The target is a Txe/YoeB family addiction module toxin from Staphylococcus.

Target sequence: MSKYSIIIHISVKEDLKKLKQSRLMNEAITIINTLKYDPYEDSQSYTKLLSNKFNYYSRRISYEHRMIYKVNEENKEVLILSLWSYR

Starting minibinder sequence: GFEETVEAMKKIRDALASQTSKLIDKLEKAKKKKKKEKLEELIEKLFQLLEKFVKLLAESEDADEEEQKKIKKEYEKLKKKADKALKIAEEQ

In silico complex, binder last:
């Protein structure tokens, strides 16, 4: 069963269109499913900052793109900040 | 106009996300503790700015005139911080 709610603001949903057009939607869905159960799982090039006062994280969708998110552990919520962060 | 402000906010949001990703790549390769600490501090600042722009952009959807004025005022404050942080990130 899912332990976390995923929140995607309307301003981030435009990234979903870019993911679909780039055929990266399945990779993003895999990460979202991971976040629903364990946003701290050490997979998908998971990055945690040492100081991490604000609980920001990233995971790699592809070589070029990262999913960037914030975890509110008290509310069991994951806020998606970007689905289209290219290098 | 307000539509031009929204477009500018989108460009800054995209730059923030891109630079954050690039700095994370550099953090993964960094060996020295002081370099890692400097990178992490900058990355966290970029994350905070990204979060604020994402929320501000969400508020801009269907904003009335009073809301648009508040959003533009907040944007001007955030833009100054973002421009500075992005310049520092590009120098890394």
């Amino acid at each position: 069963m899912s332990k976390y709610s995923i929140i995607i603001h309307i301003s981030v949903k435009e990234d979903l269109k870019k993911l679909k057009q780039s055929r990266l939607m399945n990779e993003a869905i895999t990460i979202i499913n991971t976040l629903k159960y364990d946003p701290y799982e050490d997979s998908q090039s998971y990055t945690k900052l040492l100081s991490n006062k604000f609980n920001y994280y990233s995971r790699r969708i592809s070589y070029e793109h990262r999913m960037i998110y914030k975890v509110n552990e008290e509310n069991k919520e994951v806020l998606i900040l970007s689905l289209w962060s290219y290098r | 106009g307000f539509e031009e402000t929204v477009e500018a906010m989108k460009k800054i949001r995209d730059a923030l996300a891109s630079q954050t990703s690039k700095l994370i790549d550099k953090l993964e390769k960094a060996k020295k503790k002081k370099k890692k600490e400097k990178l992490e501090e900058l990355i966290e600042k970029l994350f905070q700015l990204l979060e604020k722009f994402v929320k501000l952009l969400a508020e801009s959807e269907d904003a009335d005139e009073e809301e648009q004025k508040k959003i533009k005022k907040e944007y001007e404050k955030l833009k100054k911080k973002a421009d500075k942080a992005l310049k520092i990130a590009e120098e890394q």

Every structure here, and every verdict on whether binding rises, falls or holds, is computed rather than measured.

## Design 1

The binder's second helix takes F to L at position 47 and V to Y at position 54. F47 rests against target L49, Y56 and I68, and V54 against target H9, V12 and L81. The pair is worth a look, because it is predicted to impair binding severely.

L47 keeps only target Y56. Y54 reaches the backbone of target L81 but leaves H9, and binder E40 loses its hydrogen bond to the target L50 backbone. The bulky ring may be displacing the helix, though neither replacement is tested alone. The starting design remains the baseline.

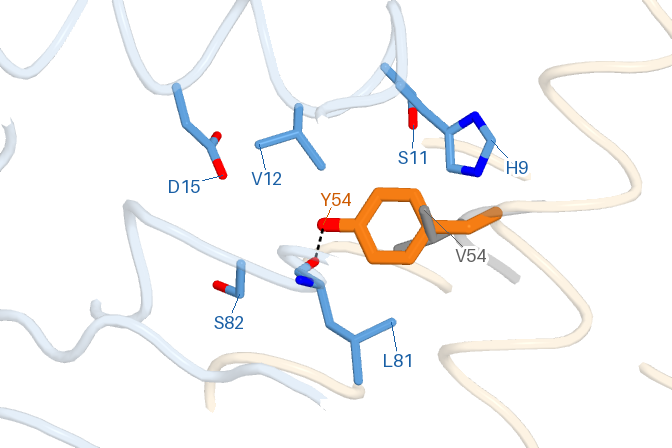
V to Y at position 54 near target H9, V12 and L81, with the old side chain gray, the new one orange and target residues blue. Each close-up shows one of several predicted models, with close polar atoms joined by dashes; some don't hold up in repeat predictions, and the text doesn't count them.

## Design 2

Let's talk about K to D at position 10, E to L at position 44 and L to M at position 50. K10, in the first helix, pairs with target E14. E44 hydrogen-bonds to the backbone of target K53 and F54, and binder L50 touches target I68 and L81. Together they leave predicted binding about the same.

D10 gives up the salt bridge, L44 lies against target F54 and Y56, and M50 keeps the leucine's partners. Nonpolar contact may offset the lost polar bonds. The baseline stays.

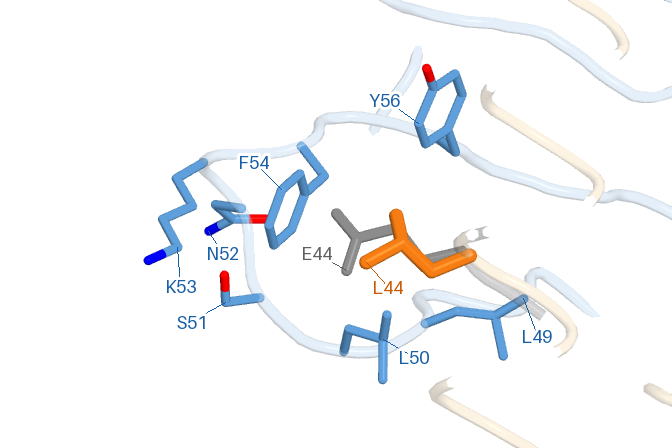
E to L at position 44, beside target K53, F54 and Y56.

## Design 3

The first helix takes I to F at position 24 and E to D at position 28. I24 touches target T47 and R66, while E28 bonds to target T47, R60 and R66. The modelled complex binds less tightly than the baseline.

F24 adds target L49 and S58, but D28 holds only R66. Aspartate is a carbon shorter than glutamate, and its poorer reach may outweigh the ring's added contact. Neither replacement is kept.

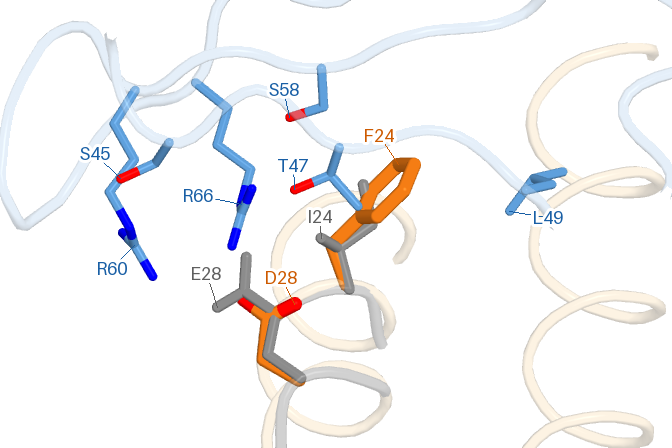
I to F at position 24 and E to D at position 28, with target T47, L49, R60 and R66.

## Design 4

The replacements are A to E at position 17, I to T at position 24 and E to W at position 44. A17 sits against target S85, I24 against target T47 and R66, and E44 along target K53 and F54. This set is worth a look, because it sharply weakens predicted binding.

E17 hydrogen-bonds to target S82 but brings negative charge near target D15. T24 trades its old partners for target W84, and W44 touches only target F54. Charge repulsion and lost first-helix packing are both plausible causes. The baseline is unchanged.

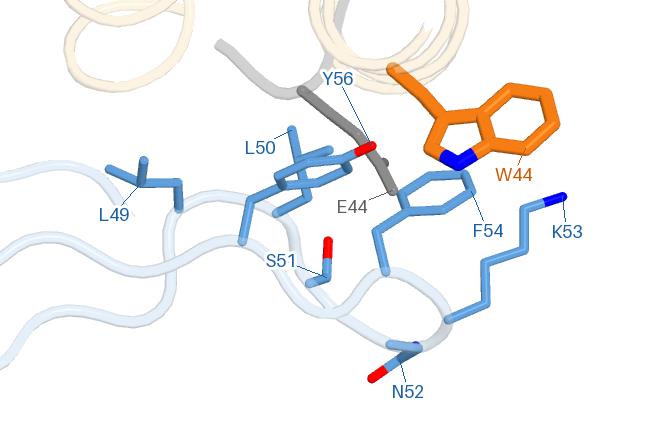
E to W at position 44, by the target loop from L49 to F54.

## Design 5

Let's talk about D to N at position 14, K to R at position 22 and I to F at position 24. D14 grazes target K18, K22 leans on target R87, and I24 meets target T47 and R66. The combination is predicted to help binding.

N14 and R22 make no lasting contact, while F24 spreads across target T47, L49, S58 and R66. Binder R13 gains a salt bridge with target D15 and a hydrogen bond to the target L81 backbone. The ring probably fills this patch better than isoleucine, which would point to D28 as the trouble in design 3, though F24 is not isolated. All three replacements enter the new baseline.

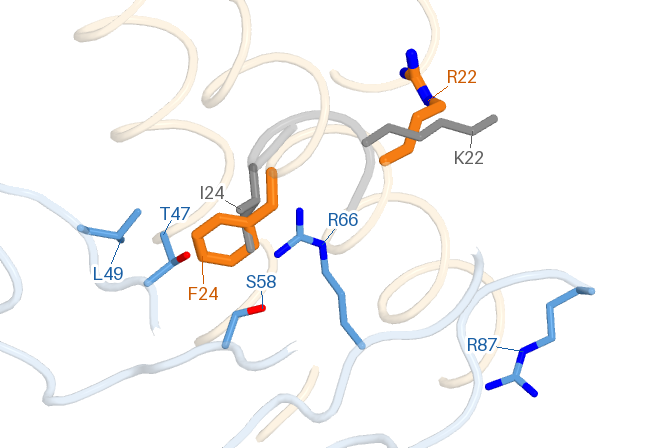
I to F at position 24 and K to R at position 22, with target T47, L49, S58, R66 and R87.

## Design 6

Here the binder takes R to K at position 13, N to D at position 14 and K to L at position 55. R13 engages target S11, D15 and L81, N14 has no steady partner, and K55 brushes target L79. The complex is expected to bind about as tightly as the baseline.

K13 keeps the salt bridge without the L81 backbone bond, which seems dispensable. D14 sits near the like charge of target D15 at no evident net cost, and L55 stays peripheral. The baseline holds.

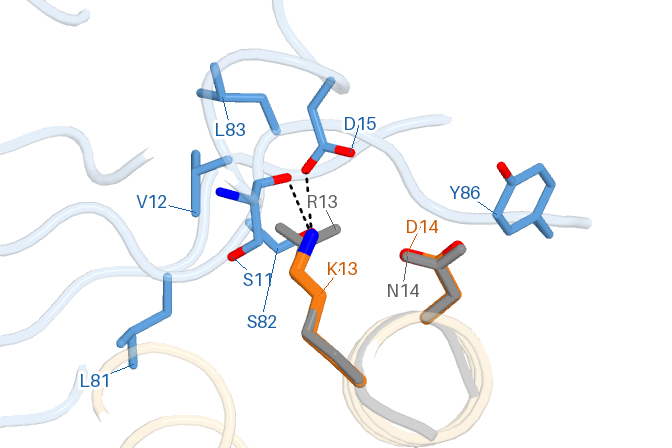
R to K at position 13 and N to D at position 14, near target S11, D15 and L81.

## Design 7

The second helix takes E to M at position 40 and E to F at position 51. E40 touches target L49 and hydrogen-bonds to the target L50 backbone. E51 bonds to target Y56 and pairs with target K70. These replacements are worth a look, because they greatly impair computed binding.

M40 still touches the target leucines, and F51 lies against target K70, L79 and L81, but neither side chain replaces the polar bonds. Nonpolar contact seems a poor substitute at one or both sites. The baseline stays.

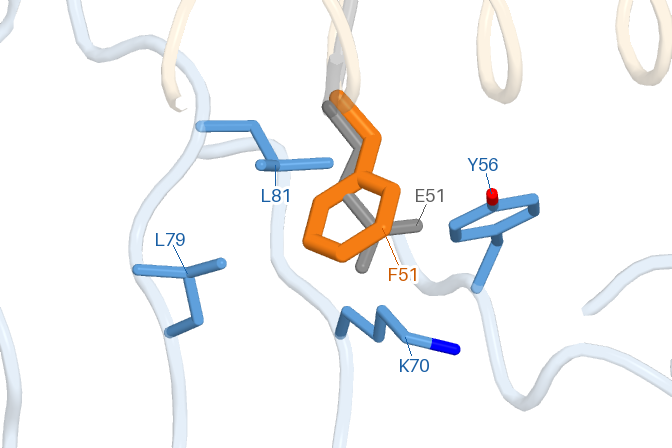
E to F at position 51, among target Y56, K70, L79 and L81.

## Design 8

Let's talk about S to R at position 21 and E to M at position 44. S21 touches target R66 and hydrogen-bonds to target S85, while E44 rests on target L49 and F54. The pair hurts predicted binding badly.

R21 bonds to target S82 and the backbone of target R66 and W84, and M44 adds target N52 and Y56. These richer contacts do not explain the loss. One possibility is that extra positive charge is unwelcome beside target R66. Neither replacement is kept.

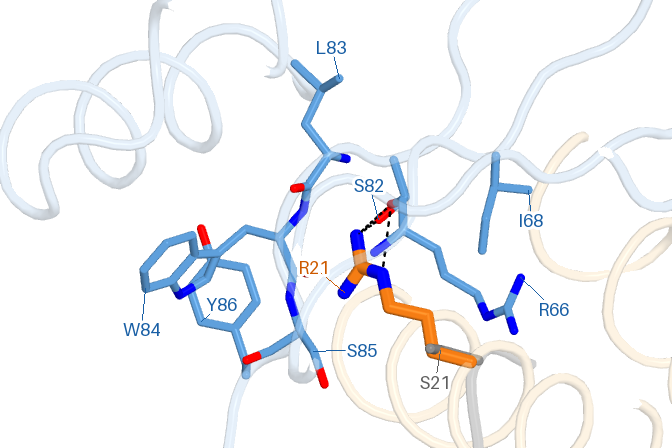
S to R at position 21, near target R66, S82, W84 and S85.

## Design 9

This design has K to E at position 10, E to T at position 40 and V to A at position 54. K10 pairs with target E14, E40 bonds to the target L50 backbone, and V54 nestles among target H9, V12 and L81. The complex is predicted to bind less tightly than the baseline.

E10 loses its partner, T40 touches only target L49, and A54 only target H9. Since design 2 tolerates losing the E14 bridge, the missing backbone bond and the underfilled space at 54 are likelier causes. The baseline is unchanged.

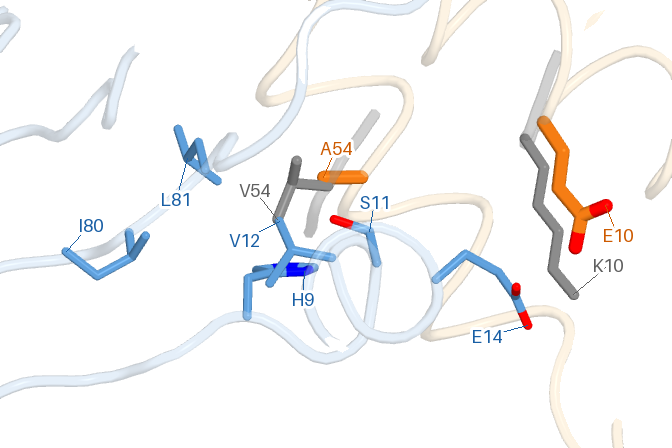
V to A at position 54 and K to E at position 10, with target H9, V12, E14 and L81.

## Design 10

The replacements are D to Q at position 25 and E to M at position 40. D25 pairs with target R60 and R66, and E40 contacts target L49 and L50. They are worth a look, because modelled binding drops steeply.

Q25 swaps its salt bridges for a hydrogen bond to the target Y63 backbone. M40 touches target L50 without bonding to its backbone. That bond is now missing from several losing designs, which suggests it matters, although Q25 may contribute. The baseline holds.

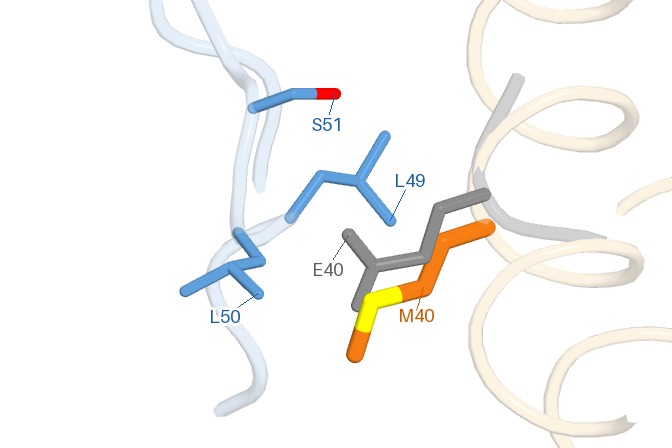
E to M at position 40, beside target L49, L50 and S51.

## Design 11

Let's talk about N to Q at position 14 and S to Y at position 21. N14 has no regular contact, and S21 meets target R66 and S85. Predicted binding hardly changes.

Q14 reaches target Y86. Y21 makes much the same bonds as R21 in design 8 and also touches target I68. There is evidently room for a large neutral residue, so bulk alone probably does not explain that earlier loss. The baseline stays.

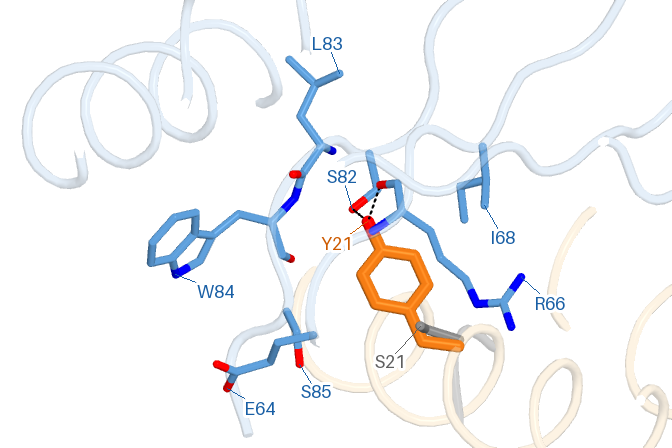
S to Y at position 21, near target R66, I68, S82 and W84.

## Design 12

The second helix takes E to S at position 40 and F to V at position 47. E40 touches target L49 and bonds to the target L50 backbone, while F47 covers target Y56, I68 and L81. The computed complex binds more tightly than the baseline.

S40 preserves the backbone bond, unlike methionine or threonine. V47 keeps target Y56 and I68, and binder E37 now reaches target L50. Smaller side chains may let the helix settle against the target loop, but shrinking 47 is no guarantee, given the leucine in design 1. Both replacements join the baseline, with the credit unresolved.

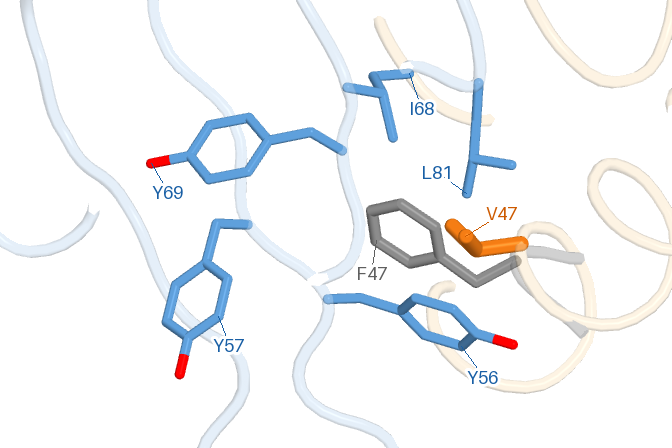
F to V at position 47, facing target Y56, I68 and L81.

## Design 13

The binder takes D to S at position 25, E to N at position 37 and E to Q at position 44. D25 pairs with target R60, R66 and R87, E37 touches target L50, and E44 touches target L49 and F54. The set is worth a look, because it leaves expected binding roughly level.

S25 hydrogen-bonds to target R60 and R66, while N37 and Q44 keep their predecessors' partners. None of these negative charges appears essential. The baseline is unchanged.

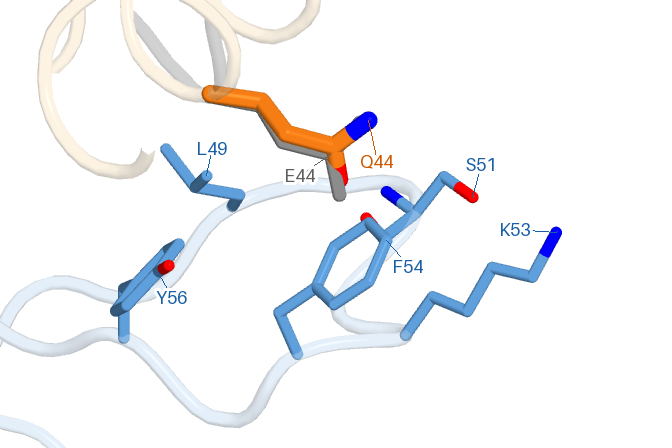
E to Q at position 44, near target L49 and F54.

## Design 14

Let's talk about G to H at position 1 and R to K at position 13. G1, at the binder's tip, has no stable contact, and R13 meets target S11, D15 and L81. They make little difference to predicted binding.

H1 stays free. K13 again keeps target S11 and D15 while dropping the L81 backbone bond, so either positive residue seems adequate. The baseline holds.

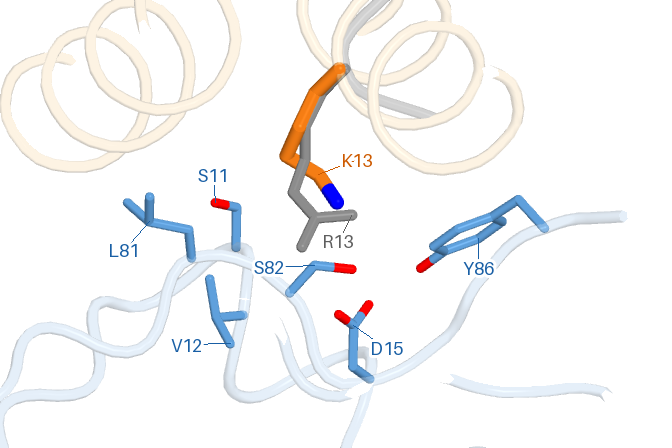
R to K at position 13, with target S11, D15 and L81.

## Design 15

This design has R to Q at position 22, D to A at position 25 and E to I at position 37. R22 skims target R87, D25 bridges to target R60, R66 and R87, and E37 touches target L50. The modelled complex binds about as tightly as the baseline.

Q22 makes no steady contact, A25 only brushes target R66, and I37 keeps target L50. Binder E28 loses target R60 but bonds to target S45. Tolerance of alanine at 25 shifts suspicion for design 10 toward M40. The baseline stays.

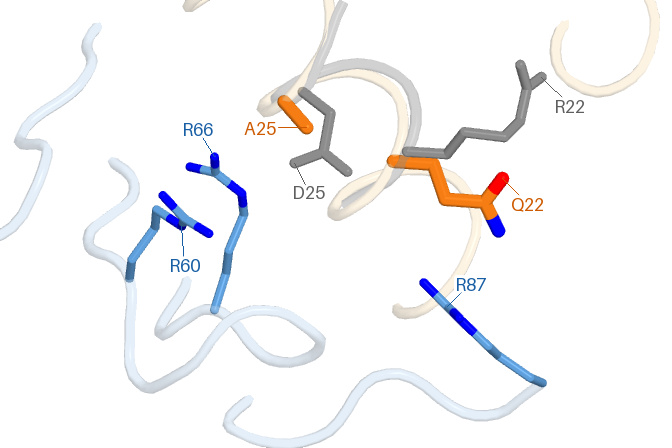
D to A at position 25 and R to Q at position 22, near target R60, R66 and R87.

## Design 16

The replacements are L to M at position 27 and E to D at position 61. L27 lightly touches target T47, K48 and L49, and E61 rests on target I10. They are worth a look, because predicted binding stays essentially put.

M27 makes the same faint contacts, and D61 draws back from target I10. Both sites probably contribute little, and neither replacement is kept.

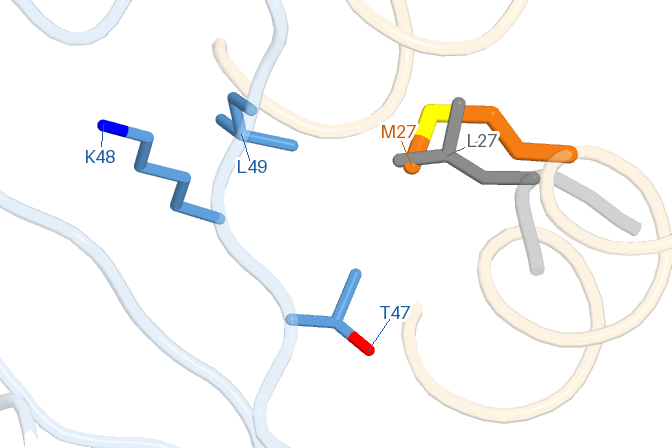
L to M at position 27, beside target T47, K48 and L49.

## What the predictions favor

The best overall is design 12, which carries N14, R22, F24, S40 and V47. It is predicted to bind far better than the starting design, with a confidently modelled interface.

Final sequence: GFEETVEAMKKIRNALASQTSRLFDKLEKAKKKKKKEKLSELIEKLVQLLEKFVKLLAESEDADEEEQKKIKKEYEKLKKKADKALKIAEEQ

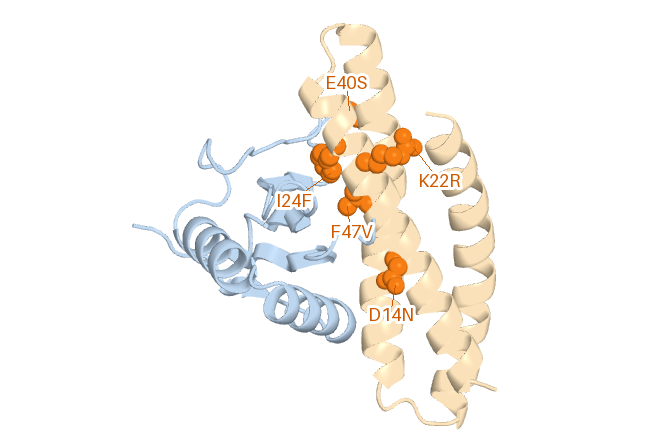
The final complex, with the target pale blue, the binder pale orange and side chains that differ from the start as orange spheres.

On the binder's first helix, the predictions favor a positive residue at 13 facing target D15, phenylalanine at 24 across target T47, L49, S58 and R66, and glutamate at 28 reaching toward the target arginines. On the second, they favor a side chain at 40 that hydrogen-bonds to the target L50 backbone, with serine in the best design. They also favor valine at 47 against target Y56 and I68, glutamate at 51 for target Y56 and K70, and valine at 54 by target H9 and V12. Binder positions 22, 25, 37 and 61 look more forgiving.

The predictions argue against losing the polar bonds at 40 and 51, shortening 28, and moving to tyrosine or alanine at 54. They also discourage glutamate at 17 near target D15, threonine at 24, arginine at 21 near target R66, and tryptophan or methionine at 44. Each preference is an inference from replacements made in combination.